The target is KdpE, a bacterial transcriptional regulator that controls genes for potassium uptake. The site is largely helical, with a few adjoining loops, and mixes charged, polar and hydrophobic side chains. The binder is a nanobody.

Target sequence: MTRILVVDDDPHLLRALTIALTARGYQTNAVPDATTALQAAATHAPDLAVIDLGLPDLDGINIVESLRGWSTAPIIVLSARHDETAKINALDAGADDYVTKPFGMGELLARIRAALRRATPADEQPVITTAAFTVDLAAKRVTTAVGEVRLTPTEWHLLEILVRQPGRLVTQRQLLQEVWGPRYEKETNYLRVHLANLRRKLEPEPSQPRYLITEPGIGYRFTPDTPA

Starting nanobody: QLQLVESGGGLVQAGGSLRLSCTASGSVRGQGWFRQGPGKEREFVASISARSGTTYYADSVKGRFTISRDNAKNTLYLQMNSLKSEDTAVYYCAANGLYFRYRREAHWGKGTRVTVSS

This is the structural model for those sequences.
């Protein structure tokens, strides 16, 4: 049975989430604060966590950072904060998705289903195919209708990160850290230049990309032909 | 692949102290200490965020244990004071490397044994 940890200090929301999740066959562990959440997660590892950022004992960002240090479970963050900085901070801390309050229960449940699907390791796809290009991860090769496309090691690494996580937002900071290391986390011009080069090589219309999408002020996403 | 090596365990009398170390072979996002007593499930002891340095402790060890990190040595420490017999366990270090979901695997050391005699 899939275990979901829910962390929020609003008892009405905890009750509503518990009812909705139990009705869909999930085992729900609902806790009101960060300390209880970390202990619960260590004792009974969840398959997914839903974490409110505005907790009474500490900032929920710190829970996300702590859990991500040792947990691979998907983390969805709930927050009344709507600004881009709040989204970036949560994603950089290790969250997989960010949902603003107020939210529809149907929307949250759909995001939970999607996150659980993506967390399942059965989908090892050595080849990713779009209408415009094919990425062979095992061979480290990219082809289009006109033949093989040469990528630099940096271009390859950026593409690999994005295509392995179809439909998922990867922040600028996450990409910079993975490709160039922690000292380069502010060098967004490096990222923009290399993404432009990738688009020129892979997109049918590089100035109007269909697959390698910028999320303004946040990061980049690989959008496959079929929604993830 | 990220590798974690714990050390510093041993036999100690109740009320004594030990310092555990965990050296990582590469960059880590965050780290924690866990323990498993005889016949018990693994439990959380302490964690530290690599980004913010924020620490968290299980209630059973709060005030007695201190988690810290030496970034130059890429080493996580657990200073354990006022040890009790219930602290007897194999202590494990855990971490993830740089963050990506498709590469996210919790990496665990092999553990270091702590025995507290009363």
């Amino acid at each position: 049975m899939t275990r979901i940890l829910v962390v929020d200090d609003d008892p009405h929301l905890l009750r509503a989430l518990t009812i909705a999740l139990t009705a869909r066959g999930y085992q729900t562990n609902a806790v009101p604060d960060a300390t209880t959440a970390l202990q619960a997660a260590a004792t009974h590892a969840p398959d997914l966590a839903v974490i409110d950022l505005g907790l009474p004992d500490l900032d929920g960002i710190n829970i996300v950072e702590s859990l991500r240090g040792w947990s691979t479970a998907p983390i969805i963050v709930l927050s009344a904060r709507h600004d881009e900085t709040a989204k970036i901070n949560a994603l950089d801390a290790g969250a997989d998705d960010y949902v603003t309050k107020p939210f529809g229960m149907g929307e949250l449940l759909a995001r939970i289903r999607a996150a659980l699907r993506r967390a399942t390791p059965a989908d090892e796809q050595p080849v990713i195919t779009t209408a415009a290009f094919t990425v062979d991860l095992a061979a480290k090769r990219v082809t289009t209708a006109v033949g093989e496309v040469r990528l630099t090691p940096t271009e390859w690494h950026l593409l690999e990160i994005l295509v392995r996580q179809p439909g998922r937002l990867v922040t600028q900071r996450q990409l910079l850290q993975e490709v160039w290391g922690p000292r380069y986390e502010k060098e967004t011009n490096y990222l923009r230049v290399h993404l432009a080069n990738l688009r020129r090589k892979l997109e049918p219309e590089p100035s109007q990309p269909r697959y390698l999408i910028t999320e303004p002020g946040i990061g980049y996403r690989f959008t496959p032909d079929t929604p993830a | 692949q990220l590798q974690l090596v714990e050390s510093g365990g041993g036999l100690v009398q109740a009320g004594g102290s030990l310092r555990l170390s965990c050296t990582a072979s590469g960059s880590v996002r965050g780290q924690g200490w866990f323990r498993q007593g005889p016949g018990k499930e693994r439990e959380f002891v302490a964690s530290i965020s690599a980004r913010s340095g924020t620490t968290y402790y299980a209630d059973s060890v709060k005030g007695r244990f201190t988690i810290s990190r030496d970034n130059a040595k890429n080493t996580l420490y657990l200073q354990m004071n006022s040890l009790k017999s219930e602290d007897t366990a194999v202590y494990y270090c855990a971490a993830n490397g740089l963050y990506f979901r498709y590469r996210r695997e919790a990496h665990w050391g092999k553990g270091t044994r702590v025995t507290v005699s009363s």

Residues are numbered sequentially along each chain, not by an antibody scheme. Each round edits the incumbent, the best design so far. All structures and outcomes here are computed predictions, untested at the bench.

## Round 1: S47N+Y56V

Problem: Binder S47 hydrogen-bonds to target S66. Binder Y56 rests against target L38, L58, N62 and S66 and bonds to the N62 backbone. Is binding impaired by S47N+Y56V?

Solution: No, predicted binding is preserved, and the starting design remains the incumbent. N47 keeps the hydrogen bond and packs against target S66 and W70, while V56 reaches only L38. A gain at one position may offset a loss at the other.

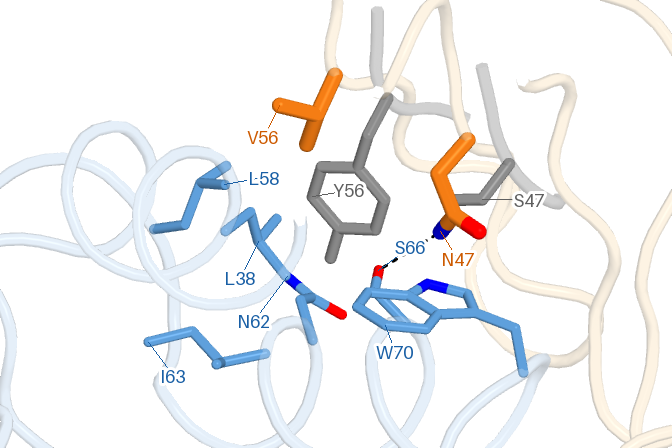
S47N+Y56V beside target L38, L58, N62, S66 and W70, with old side chains in gray, new ones in orange and target residues in blue. In every panel, a dashed line is a polar contact in that particular model; the text goes by what most predictions agree on, which may be fewer bonds.

## Round 2: R101D

Problem: Binder R101 has no stable contact with the target. Does reversing its charge with R101D make a better or a worse binder?

Solution: Neither; the prediction stays comparable, and the edit is set aside. D101 has no stable partner either, which probably explains the tolerance, although a few contacts rearrange elsewhere.

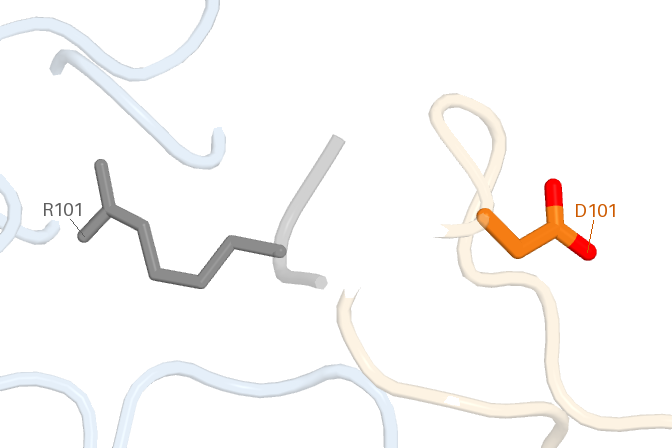
R101D, with the old binder overlaid on the new pose and no target residue near enough to draw.

## Round 3: A106V

Problem: Binder A106 just grazes target W70 and T72. Would A106V make the binder better?

Solution: Probably not; it looks worse and is dropped. No reliable bound arrangement emerges, so there are no new contacts to read. The branched valine may need more room than this spot offers.

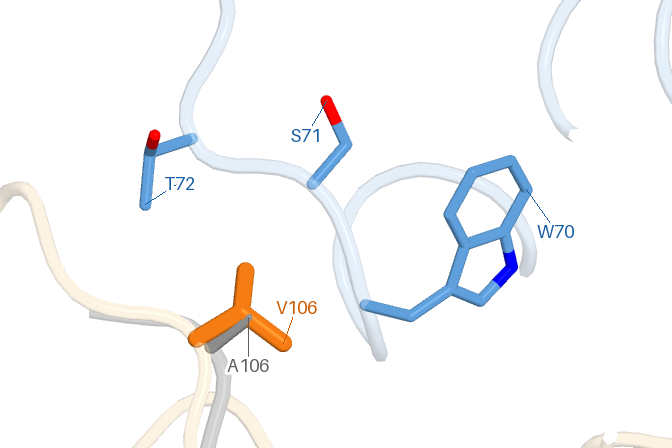
A106V beside target W70, S71 and T72.

## Round 4: A50S+N96A

Problem: Binder A50 makes no lasting contact. Binder N96 lies against target G69 and hydrogen-bonds to the backbone of R68, G69 and S71. Should A50S+N96A be avoided?

Solution: No, it boosts predicted binding, and both edits enter the incumbent. S50 hydrogen-bonds to target E65 through side chain and backbone, while A96 only brushes R68 and G69. Binder Y56 also trades its packing against target L58 and S66 for packing and a hydrogen bond with target D59. A hydroxyl suits the E65 carboxylate, and alanine may ease the fit, but neither edit can be credited alone.

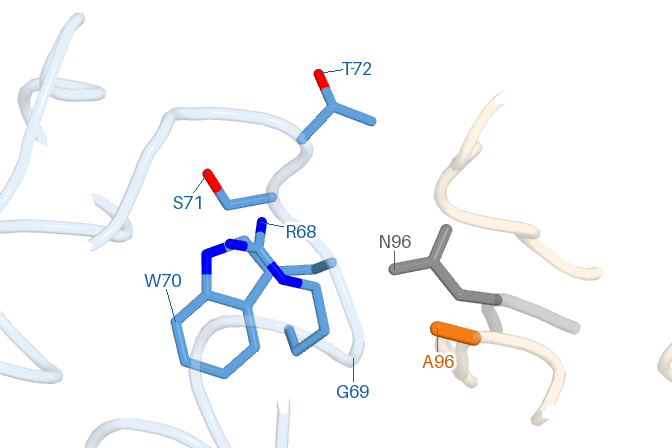
N96A beside the target stretch from R68 to T72.

## Round 5: S50R+R101T

Problem: Binder S50 bonds to target E65, and binder R101 now skims target H157, E160, R164 and E178. Is binding impaired by S50R+R101T?

Solution: Yes, it is predicted to be impaired, so the incumbent stays. R50 makes only glancing contact with E65, as does T101 with E178. The lost serine hydrogen bonds are a plausible cause, though R101T may contribute. Despite its positive charge, the new arginine forms no salt bridge with E65.

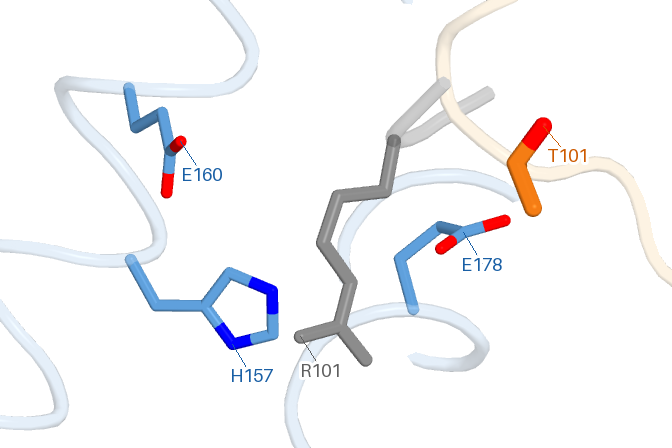
R101T beside target H157, E160 and E178.

## Round 6: Y56F

Problem: Binder Y56 sits against target A34, L38, D59 and N62, hydrogen-bonding to D59 and N62. Does Y56F turn this into a better or a worse binder?

Solution: A worse binder, by prediction, so tyrosine stays. F56 still meets target A34, L38 and N62 but loses the hydrogen bonds and the D59 contact. The hydroxyl probably matters in this setting. Valine's neutral showing in round 1 comes with a second edit, in a design with no bond to target D59 to lose.

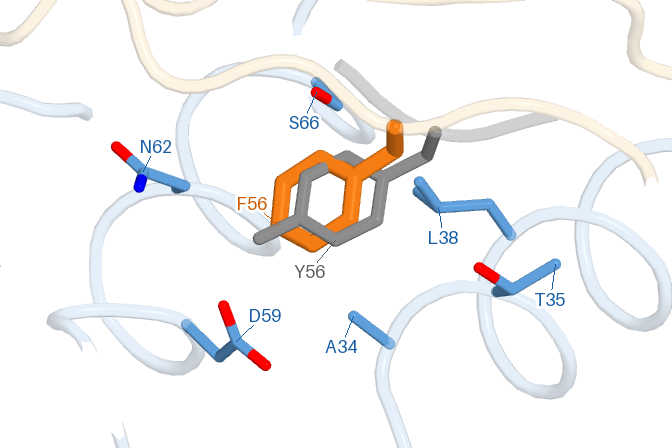
Y56F beside target A34, L38, D59 and N62.

## Round 7: G30K

Problem: Binder G30 lightly touches target E65, S66 and G69. Would G30K make the binder better?

Solution: Probably not; it looks far worse and is discarded. The nanobody finds no convincing pose. Lysine could in principle pair with E65, but this position probably needs glycine's small size or backbone freedom.

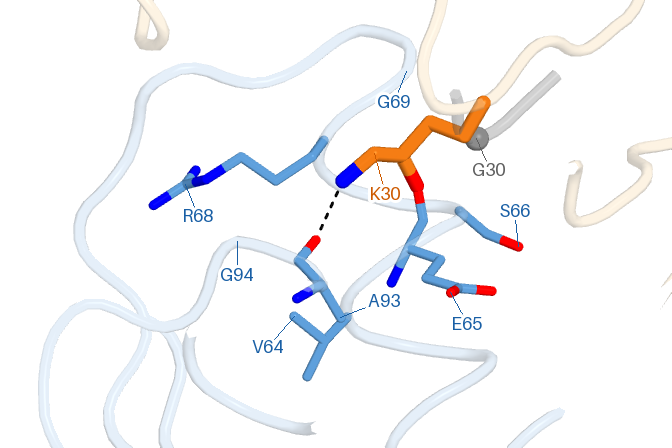
G30K beside target E65, S66, R68 and G69.

## Round 8: G30T+S49N

Problem: Binder G30 lies close to target E65, S66 and G69, while binder S49 hydrogen-bonds to target N62 and E65. Should G30T+S49N be avoided?

Solution: Yes, predicted binding drops sharply, and neither edit is kept. The complex is too uncertain to describe. The result fits a need for glycine at position 30, but the longer asparagine could also disturb the bonds made by S49.

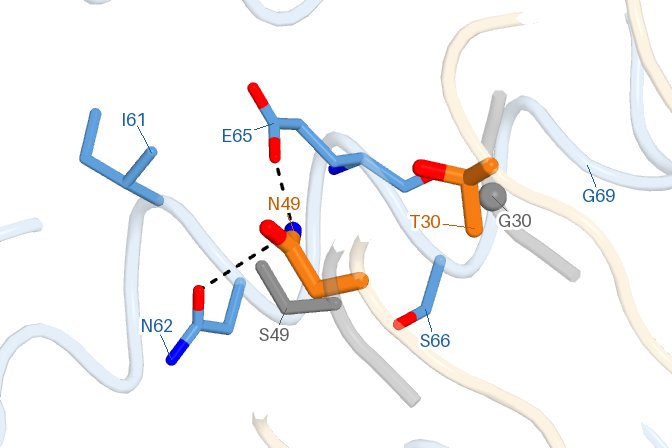
G30T+S49N beside target N62, E65, S66 and G69.

## Round 9: S47Q

Problem: Binder S47 still hydrogen-bonds to target S66. Is binding impaired by S47Q?

Solution: Yes, severely in the prediction, so serine stays. No dependable pose results. Since asparagine is tolerated alongside Y56V in round 1, glutamine's extra length may be more than the space allows.

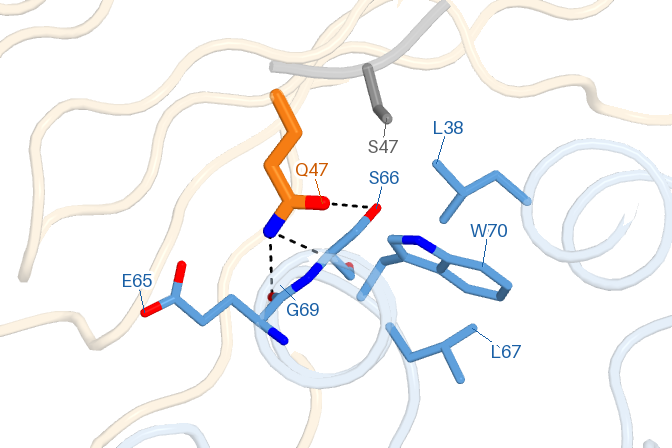
S47Q beside target L38, E65, S66 and W70.

## Round 10: S52Q

Problem: Binder S52 hydrogen-bonds to target N62. Would you expect a better or a worse binder from S52Q?

Solution: A worse binder is predicted, and the incumbent holds. Q52 merely brushes N62. Binder Y56 also loses its hold on target D59, and binder F100 its packing against target Q174. The short serine seems better placed to support the polar network around N62.

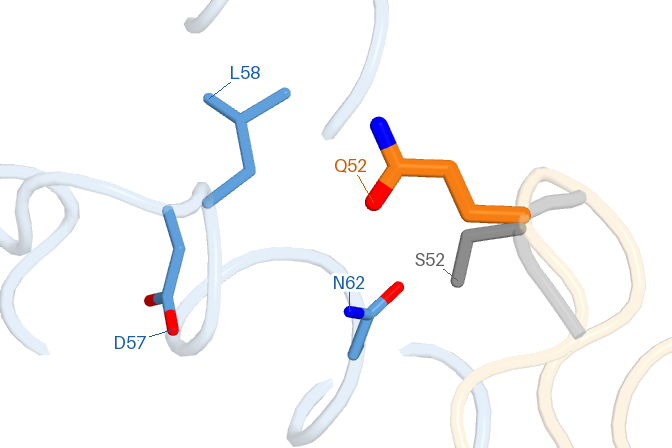
S52Q beside target D57, L58 and N62.

## Round 11: A94Y

Problem: Binder A94 makes only faint contact with target G69 and W70. Would A94Y make the binder better?

Solution: Probably, yes; it looks far better and joins A50S+N96A in the incumbent. Y94 packs against G69 and W70 and hydrogen-bonds to target S66. Binder A58 and D59 also engage target Q39, and binder R29 meets target E65, though binder A95 loses a backbone bond to G69. Tyrosine likely fills spare room, with a ring suited to the glycine and tryptophan surface and a hydroxyl suited to the serine.

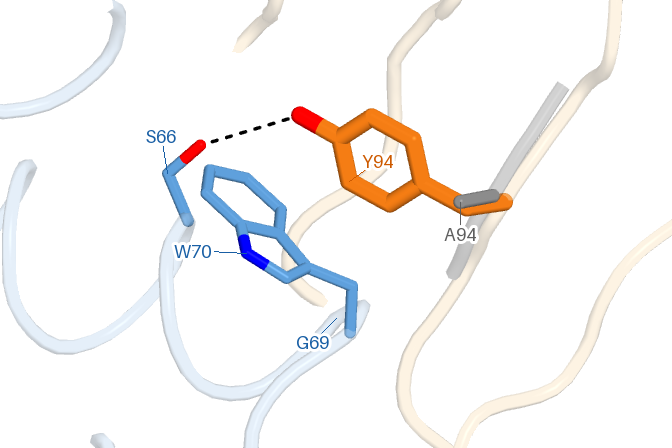
A94Y beside target S66, G69 and W70.

## Round 12: S47K+Y99F

Problem: Binder S47 bonds to target S66, and binder Y99 leans on target Q177 and E178. Should S47K+Y99F be avoided?

Solution: Yes, modelled binding falls steeply, and the pair is rejected. There is no trustworthy pose to inspect. Given glutamine's result at position 47, the long lysine is the likelier cause, but Y99F is not tested alone.

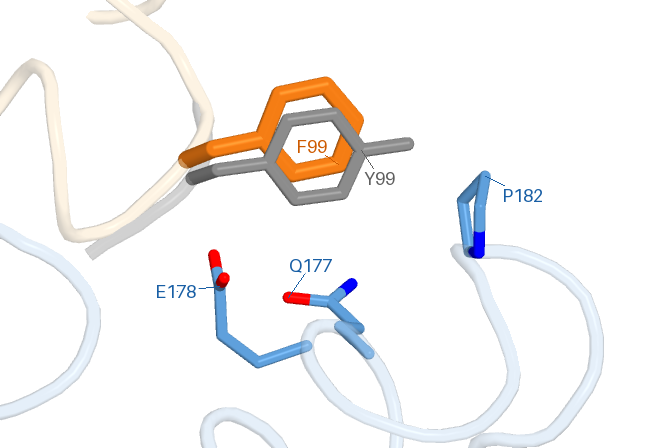
Y99F beside target Q177, E178 and P182.

## Round 13: S47F+Y94Q

Problem: Binder S47 and Y94 both hydrogen-bond to target S66, and Y94 also covers target G69 and W70. Is binding impaired by S47F+Y94Q?

Solution: Yes, predicted binding is greatly impaired, and the incumbent stands. F47 presses against target N62 and S66 without a hydrogen bond. Q94 still meets G69 and W70 and bonds to the S66 backbone. The pose shifts, and binder S50 loses its bonds to target E65. Added bulk at 47, the missing ring at 94, or both could be responsible.

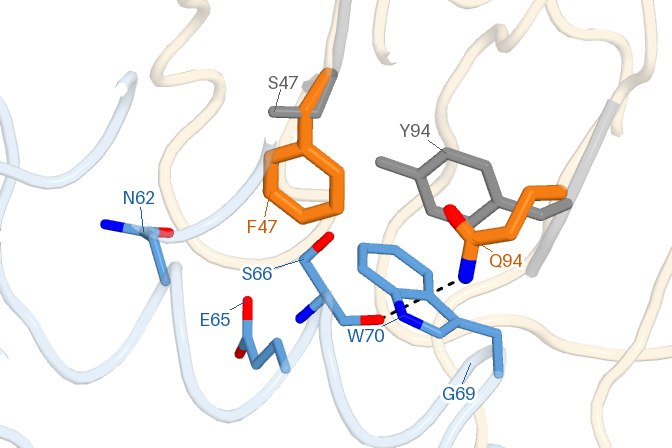
S47F+Y94Q beside target N62, E65, S66, G69 and W70, with the old binder overlaid on the new pose.

## Round 14: Y94A+R103Y

Problem: Binder Y94 engages target S66, G69 and W70. Binder R103 lies against target R68, close to the positive charges of both R68 and R168. Does Y94A+R103Y give a better or a worse binder?

Solution: A far worse one is predicted, so neither edit carries forward. Y103 removes the like-charge pairing and hydrogen-bonds to R168, but A94 retains only W70, and binder A58 and D59 let go of target Q39. Undoing round 11 is probably enough to explain the loss, leaving the effect of R103Y unclear.

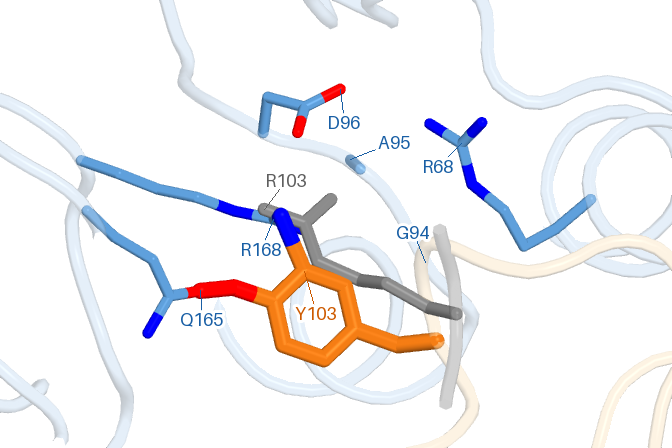
R103Y beside target R68, D96, Q165 and R168.

## Round 15: A96T+R103P

Problem: Binder A96 and R103 both rest against target R68, with R103 also near target R168. Would A96T+R103P make the binder better?

Solution: Probably not; it looks far worse and is left behind. T96 keeps the R68 contact and adds hydrogen bonds to the target backbone at E65 and G69, while P103 has no stable partner. Binder Y99 moves from target Q177 to R168 and Q174. Proline may distort the binding loop, or threonine may crowd it; the pair cannot tell us which.

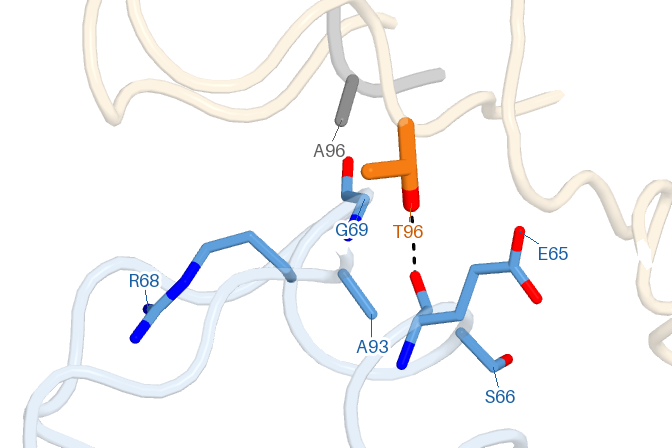
A96T beside target E65, S66, R68 and G69.

## Round 16: Y99R

Problem: Binder Y99 lies against target Q177 and E178. Should Y99R be avoided?

Solution: Not necessarily; it is predicted to be neutral, and the incumbent is unchanged. R99 makes no lasting contact, but binder Y102 now meets target R164, and binder R103 forms a salt bridge with target E124. These gains may compensate for the lost packing.

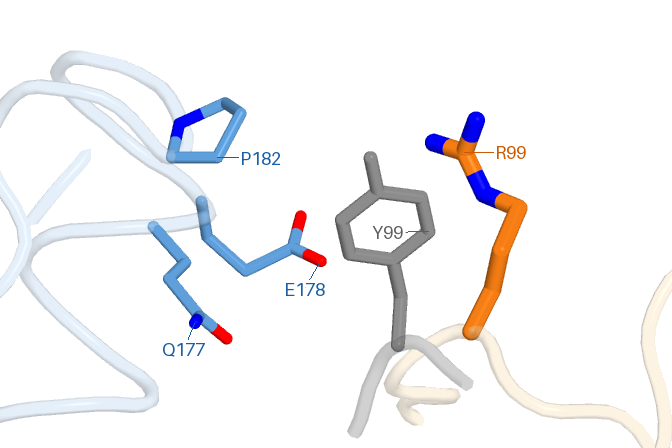
Y99R beside target Q177, E178 and P182.

## What KdpE wants from a binder

The best design overall carries A50S+A94Y+N96A. It ranks far above the start, and its interface is predicted with moderate confidence.

Final nanobody: QLQLVESGGGLVQAGGSLRLSCTASGSVRGQGWFRQGPGKEREFVASISSRSGTTYYADSVKGRFTISRDNAKNTLYLQMNSLKSEDTAVYYCYAAGLYFRYRREAHWGKGTRVTVSS

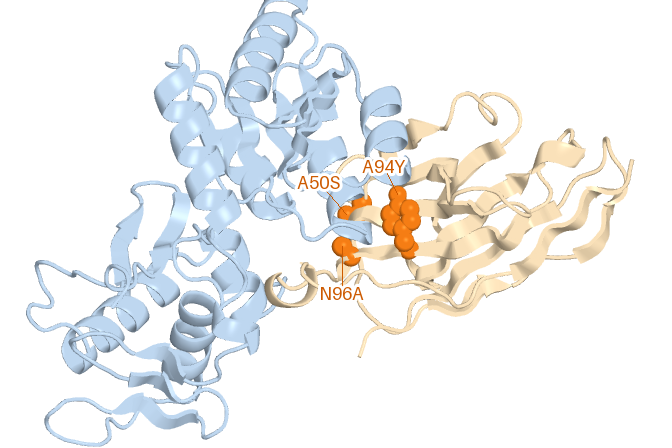
The final complex, with the target in pale blue, the binder in pale orange and the side chains of A50S+A94Y+N96A as orange spheres.

The predictions most clearly favor tyrosine at binder position 94, where it covers target G69 and W70 and bonds to S66. Binder F34, A106 and W108 complete the packing around that tryptophan. Tyrosine also outranks phenylalanine at binder position 56, where it combines packing with hydrogen bonds to target D59 and N62.

Along target N62, E65 and S66, the predictions favor short hydrogen-bonding side chains, supplied by binder serines 47, 49, 50 and 52. Single edits support the choices at 47 and 52, while the evidence for S49, S50 and the binder's A96 comes from pairs. Binder positions 99 and 101 look more forgiving, each accepting a change of charge.

The predictions discourage replacing binder G30, enlarging A106, or putting long side chains at 47 or 52, and A96T+R103P fares badly as a pair. Light contact alone is a poor guide to spare room: binder G30, A94 and A106 all graze the target before editing, yet only position 94 rewards the larger residue tried there.